The target is a 3-hydroxyacyl-ACP dehydratase from Bacteroidota, and the starting design is a 65-residue minibinder. All structures and outcomes here are predictions from modelling, and none has been checked by experiment.

Target sequence: MNGLQTLFTLLDPPTVGTNNATVRVRIDAGHRLFSGHFPDRPVLPGVVMAHIATLIISGMTGTPMRIVTARAIKFLSPVDPHLTPELTFTAELRPGDNDTGVEVRATAGETTVMKLTASVIRDER

Starting design: MKIKIRPFANGEVEITIEIPGRLNDLDDDEIFELQEATETVKRRAKKRGWKEENITIKLKIKEYD

In silico complex, binder last:
């Protein structure tokens, strides 16, 4: 997912606690990702939302993080970036011995669009 | 990339996606293929009366093999 850093911008400073965060983003509906996907009804791909979640988790931990396994991802409602470009991500971390458990939700207004339960580790490249 | 679909008697559907590498290494074509496959499964499930909330996707990330 190289080059997706331009897909979204922060709407305001994140609210970050010890093991949780709330991050509001605006999706750029003019991004190249949408020019080839359903040109009449663009949809933010679910795996891209999972990637945004890893970027948020990396910001929370101060180090690049990657998903080792996603035990459950639910895409509960499609996201049309022209209609609902503003998303709120809430993340909770549960540090463990060898990995960190994470639970992430994404909402568009009051509608939950994604739930993610995964294990992440440091991305040591 | 391998995709497996498991329906359960309780109305849940599990989609397992094996990614050979890291999630952030997917290119635009791979992202599109994955999204299309996922939407196809969802559309088929909806025709059978299954709700999107009952569809769970699992990712298995295979590190360098």
């Amino acid at each position: 997912m190289n080059g997706l850093q331009t897909l979204f911008t922060l709407l305001d400073p994140p609210t970050v606690g010890t093991n949780n965060a709330t991050v509001r983003v605006r999706i750029d509906a003019g991004h190249r990702l949408f020019s080839g996907h359903f040109p009449d009804r663009p949809v933010l791909p679910g795996v891209v939302m999972a990637h945004i979640a890893t970027l948020i988790i990396s910001g929370m931990t101060g180090t690049p993080m990657r998903i080792v396994t996603a035990r459950a991802i639910k895409f509960l409602s499609p996201v049309d970036p022209h209609l609902t470009p503003e998303l709120t991500f809430t993340a909770e971390l549960r540090p463990g011995d060898n990995d960190t458990g994470v639970e992430v939700r994404a909402t568009a207004g009051e509608t939950t669009v994604m739930k993610l339960t995964a294990s992440v580790i440091r991305d040591e490249r | 990339m391998k995709i497996k679909i498991r329906p359960f008697a309780n109305g849940e559907v599990e989609i397992t996606i094996e990614i050979p590498g890291r999630l952030n290494d997917l290119d635009d074509d791979e992202i599109f293929e994955l999204q299309e496959a996922t939407e196809t499964v969802k559309r088929r499930a909806k025709k059978r009366g299954w709700k999107e909330e009952n569809i769970t996707i699992k990712l298995k990330i295979k590190e360098y093999d």

The binder's third strand pairs with the target strand running from A70 to F75. Its first helix lays I31, L34 and Q35 against the target's P45 to V48 stretch, while binder D28 forms a salt bridge with target R32. The loop before that helix holds target M1 and reaches the charged target residues R66, D123 and R125.

## Mutant 1: Q35P and T56V

Together, Q35P and T56V give a large predicted loss, with no reliable binding pose. In the starting design, helical Q35 rests on target F38 and P45 and hydrogen-bonds to the G46 backbone, while T56 lies against target A72. Proline lacks a backbone NH and may distort the helix, though the valine cannot be cleared of blame.

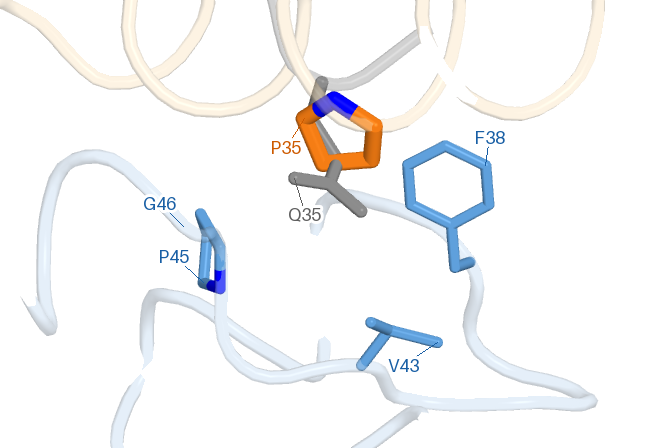
Binder swap Q35P near target F38, V43, P45 and G46, with the old side chain gray, the new one orange and target residues blue. Dashes in these pictures mark polar contacts in a single prediction; the discussion ignores those that don't recur across predictions.

## Mutant 2: L23V and E52S

The pair L23V and E52S is computed to be strongly unfavorable, and the binder's placement becomes uncertain. Binder L23 normally sits against target M1 and A50, whereas E52 only grazes target F75, L76 and P78. The shorter, branched valine may fill the leucine's space poorly, but its effect is not separated from the serine's.

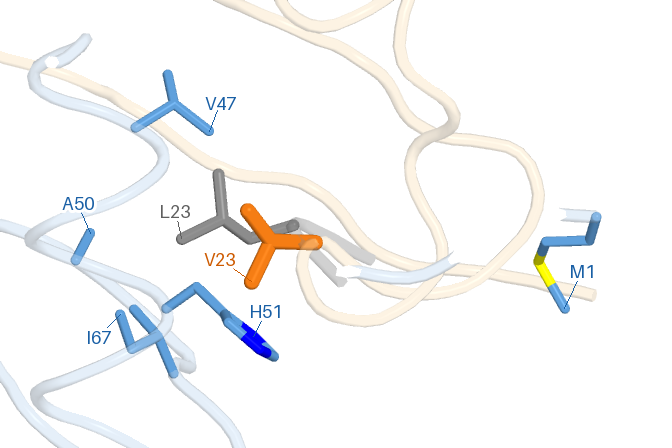
Binder swap L23V among target M1, V47, A50, H51 and I67.

## Mutant 3: L23W and E52M

Combining L23W with E52M brings a predicted loss, so the starting design remains the working design. The tryptophan keeps target M1 and A50 and adds V47, while the methionine stays at the fringe. Binder N24 and T56 gain hydrogen bonds, but binder I31 leaves target P45 and V48 and meets L4. The large ring may be displacing the helix.

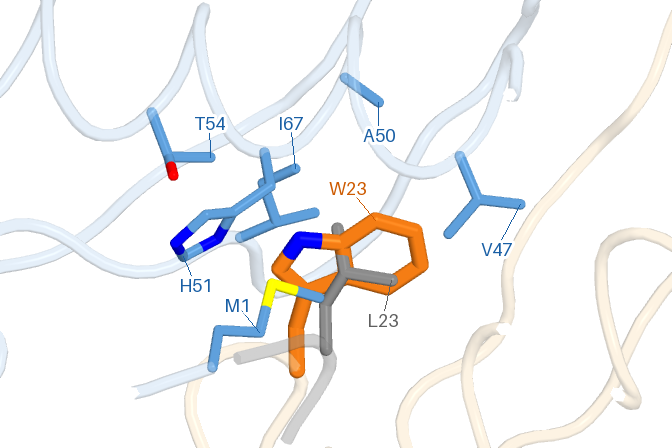
Binder swap L23W with target M1, V47, A50, H51, T54 and I67.

## Mutant 4: E52P and E53D

E52P with E53D is computed to be favorable, and this mutant becomes the working design. Both new side chains settle against target L76, and D53 retains the backbone hydrogen bond to target K74. Binder T56 gains a hydrogen bond to K74, binder I61 pairs with the target V68 backbone, and binder F32 meets target L33. Proline may stiffen the loop leading into the third strand, helping it align, although either swap could be responsible.

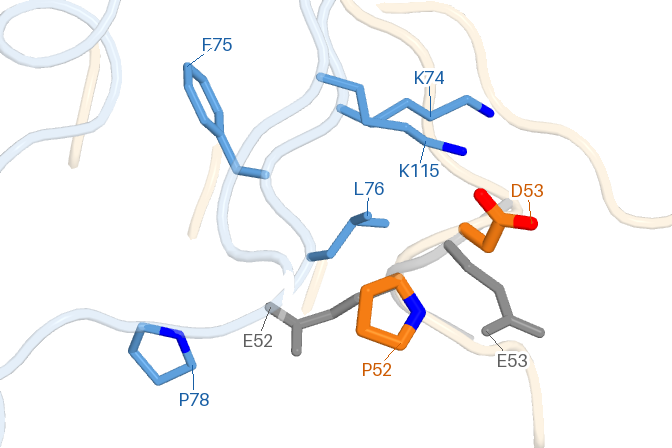
Binder swaps E52P and E53D beside target K74, F75, L76, P78 and K115.

## Mutant 5: I31F and L59F

Introducing I31F and L59F produces a large predicted loss and leaves no dependable pose. In the working design, I31 nestles among target M1, P45, V47 and V48. Binder L59 pairs with the target A70 backbone and lies against A70 and I73. Phenylalanine keeps both positions hydrophobic, so the likely trouble is the size and rigid shape of one or both rings.

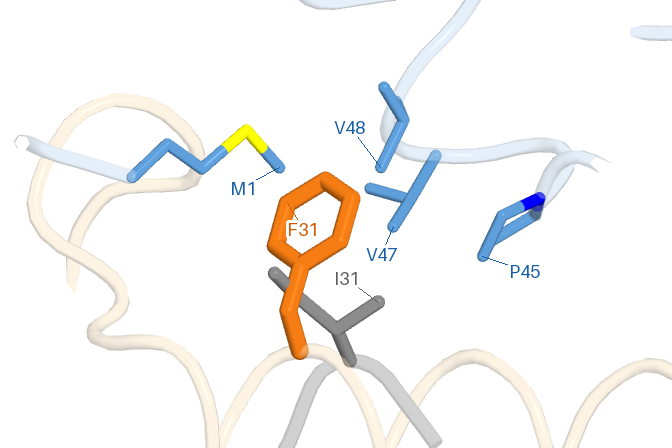
Binder swap I31F, overlaid on the earlier design's pose, with target M1, P45, V47 and V48.

## Mutant 6: R22K and K58H

With R22K and K58H, the mutant is computed to be highly unfavorable and cannot be placed with confidence. Binder R22 forms a salt bridge with target D123 and lies against R66 and R125 despite their like charge; K58 only brushes target A70 and R71. Lysine keeps the charge but lacks the flat guanidinium group that can stack on other arginines. That may matter here, though the histidine could also contribute.

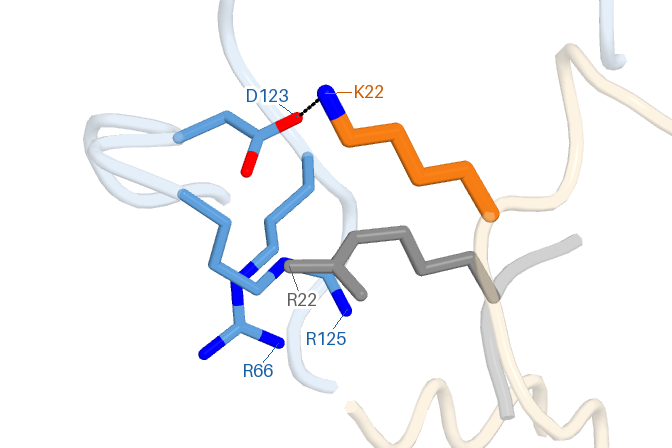
Binder swap R22K near target R66, D123 and R125.

## Mutant 7: N24D and I57V

N24D and I57V yield a predicted gain and are carried forward. The aspartate keeps its backbone pairing with target M1, touches H51 and forms a salt bridge with R125, although it also sits near the negative D123. The valine, well suited to a strand, preserves the isoleucine's contacts with target I73 and F75. Binder I55 gains a backbone hydrogen bond to target K74, while binder R22 and D53 lose some packing. The added charge may help this arginine-rich corner, but neither swap is tested alone.

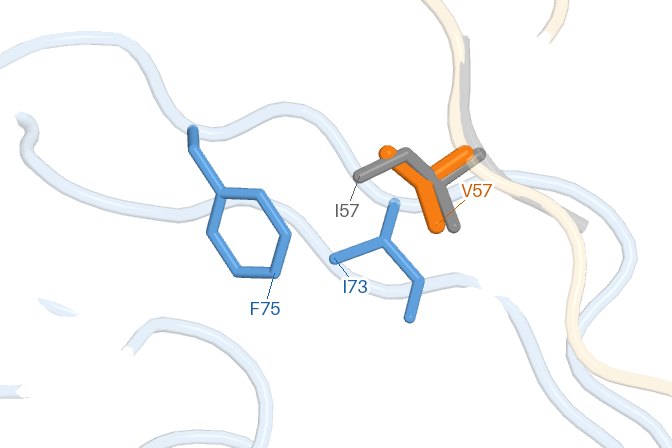
Binder swap I57V against target I73 and F75.

## Mutant 8: T38I and W50F

The combination of T38I and W50F is computed to be favorable, and both join the working design. On the binder's helix, T38 makes no lasting target contact, whereas isoleucine reaches target F75. Binder position 50 stays off the interface with either ring. Extra hydrophobic cover for F75 is the plausible explanation, though W50F could act through the binder's own fold.

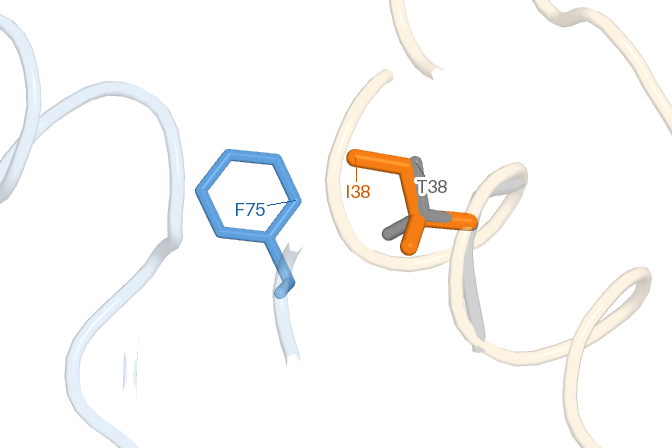
Binder swap T38I beside target F75.

## Mutant 9: K58E and L59A

A large predicted loss follows from K58E and L59A. The glutamate, like the lysine, hardly engages the target. The alanine still touches target I73 but gives up the leucine's packing and backbone bond with A70. Binder I61 now meets A70, while binder P52 and D53 lose their hold on target L76 and K74. The strand seems to shift, perhaps because alanine leaves a gap, although the charge reversal may play a part.

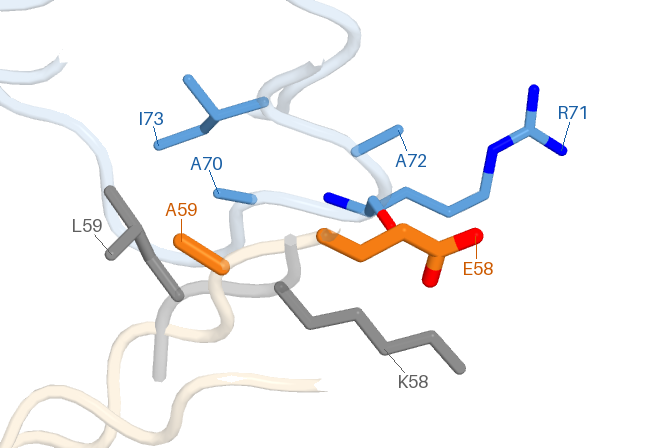
Binder swaps L59A and K58E along target A70, R71, A72 and I73.

## Mutant 10: D24N and P52E

D24N and P52E, which restore two starting residues, are computed to be strongly unfavorable. The asparagine keeps its contacts with target M1 and H51 and replaces a like-charge encounter with a hydrogen bond to D123. Binder D29 also gains a bond to target H37. However, the glutamate fails to pack on target L76, binder L23 leaves target M1 and A50, and binder I31 leaves target V47. The new polar contacts apparently cannot offset the lost packing, and at least one of D24 and P52 seems valuable.

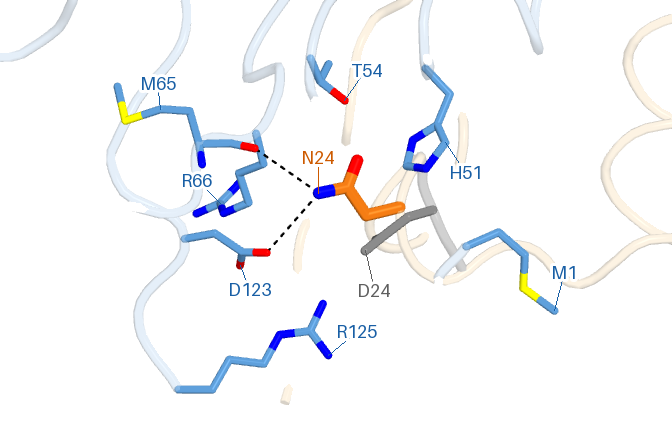
Binder swap D24N with target M1, H51, T54, M65, R66, D123 and R125.

## Mutant 11: I17V and D25E

Making I17V and D25E gives a predicted gain, and both swaps are kept. Binder position 17, on the second strand, has no lasting target contact before or after. The glutamate forms the same salt bridge with target R125 as the aspartate, and binder D24 loses its touch on target H51. These contacts do not explain the improvement.

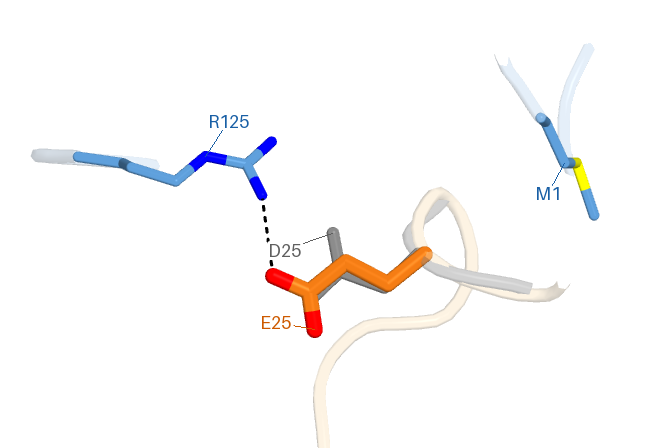
Binder swap D25E near target M1 and R125.

## Mutant 12: D28W and I55Y

D28W alongside I55Y is computed to be very unfavorable, with no trustworthy pose. Tryptophan cannot reproduce the salt bridge from binder D28 to target R32. Binder I55 bonds to target K74 through its backbone, which a bulkier tyrosine might push out of position. Either swap could account for the result.

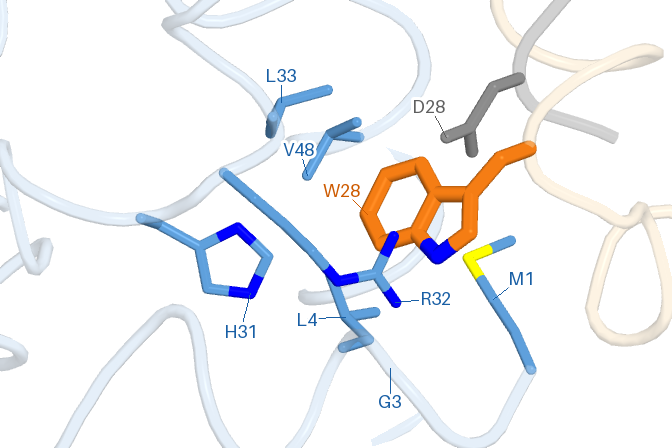
Binder swap D28W among target M1, G3, L4, H31, R32, L33 and V48.

## Mutant 13: E14D and D65N

The swaps E14D and D65N bring a predicted gain and enter the working design. Binder position 14 stays clear of the target. At the binder's C-terminus, D65 has no stable partner, but asparagine hydrogen-bonds to target T69 and the V68 backbone. Its amide can donate hydrogen bonds where a carboxylate cannot, which probably secures the tail, though E14D may contribute indirectly.

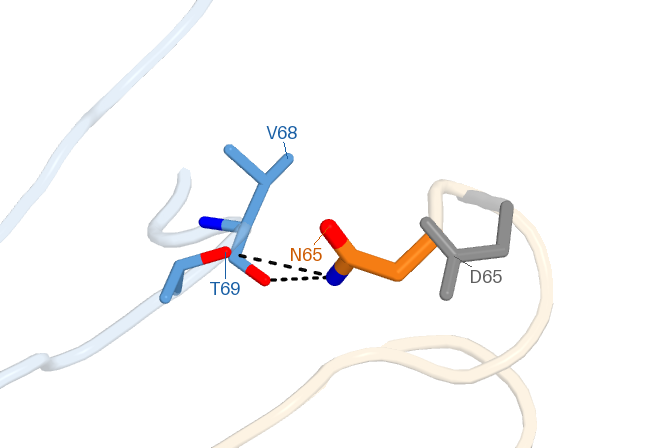
Binder swap D65N beside target V68 and T69.

## Mutant 14: E25W and F32Y

Pairing E25W with F32Y is computed to be unfavorable. In the current working design E25 only skims target M1, and tryptophan adds little. Binder F32 packs against target L33, H37 and F38, but tyrosine holds none of them, perhaps because its hydroxyl fits poorly there. The binder's tail also loosens, with Y64 leaving target V68 and I121 and N65 losing its bond to V68.

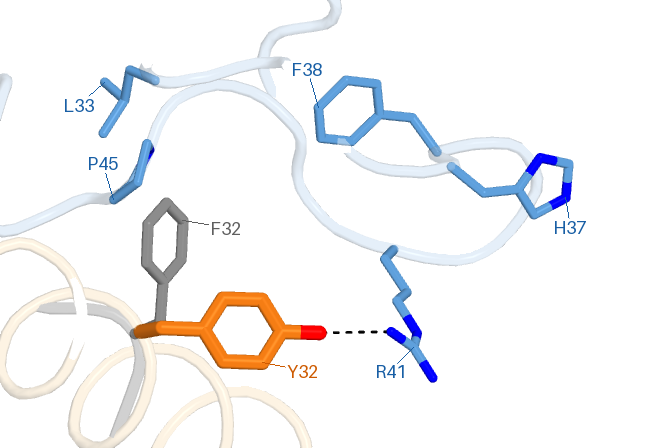
Binder swap F32Y near target L33, H37, F38, R41 and P45.

## Mutant 15: D29T and I31W

For D29T with I31W, the predicted loss is large. The threonine gives up only a glancing contact with target H37. The tryptophan keeps target P45 and V47 but loses M1 and V48. Binder D28 loses its salt bridge, and binder R22 and L23 leave target R66 and V47, respectively. As with I31F, an aromatic ring seems too bulky for this spot, although both were tried with a second swap.

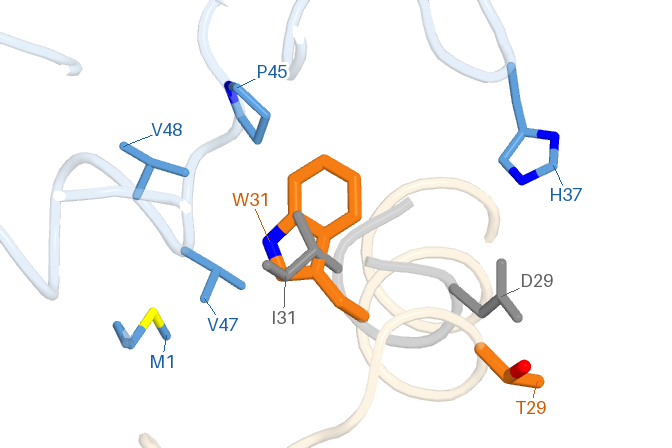
Binder swaps I31W and D29T with target M1, H37, P45, V47 and V48.

## Mutant 16: E12W and Q35H

E12W with Q35H is computed to be roughly neutral and is not carried forward. Binder position 12 only grazes target K74 with either side chain. The histidine keeps target P45 and trades the G46 hydrogen bond for packing on V43. Binder D53 regains target L76, while binder L23 and F32 lose target V47 and F38, respectively. The G46 bond therefore looks replaceable.

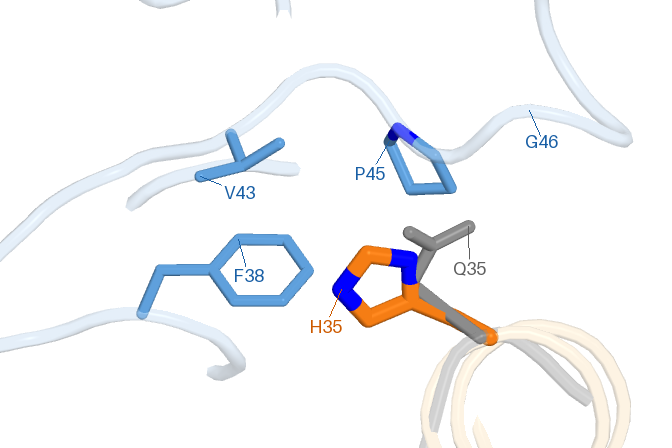
Binder swap Q35H near target F38, V43, P45 and G46.

## The final design

The best design overall is mutant 13, which carries E14D, I17V, N24D, D25E, T38I, W50F, E52P, E53D, I57V and D65N. It shows a large predicted gain over the start, and its interface is modelled with confidence.

Final design: MKIKIRPFANGEVDITVEIPGRLDELDDDEIFELQEAIETVKRRAKKRGFKPDNITVKLKIKEYN

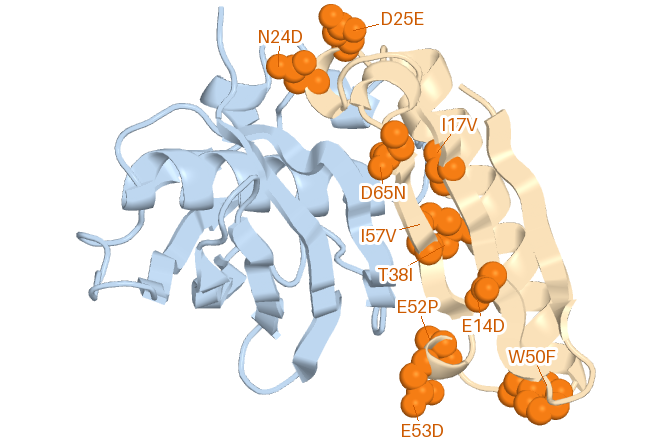
The whole final complex, with the target pale blue, the binder pale orange and side chains that differ from the start as orange spheres.

## What the target wants

The predictions favor a binder strand paired with target V68 to K74, with aliphatic side chains at binder positions 57 and 59. A P52–D53 loop leads into it, and at the far end Y64 packs on target V68 and I121 while N65 supplies hydrogen bonds.

They also favor closely fitted hydrophobic residues: binder L23, I31 and L34 around target V47, F32 against target L33, H37 and F38, and I38 over target F75. At the edges, the preferred designs keep binder R22 paired with target D123 and binder D28 with target R32, while D24 and L26 bond to the target M1 backbone.

Because every swap came with a partner, the cautions are inferences. The predictions argue against aromatic rings at binder positions 23, 31 and 59, smaller side chains at 23 and 59, tyrosine at 32, proline at 35, and giving up the arginine at 22 or the acid at 28.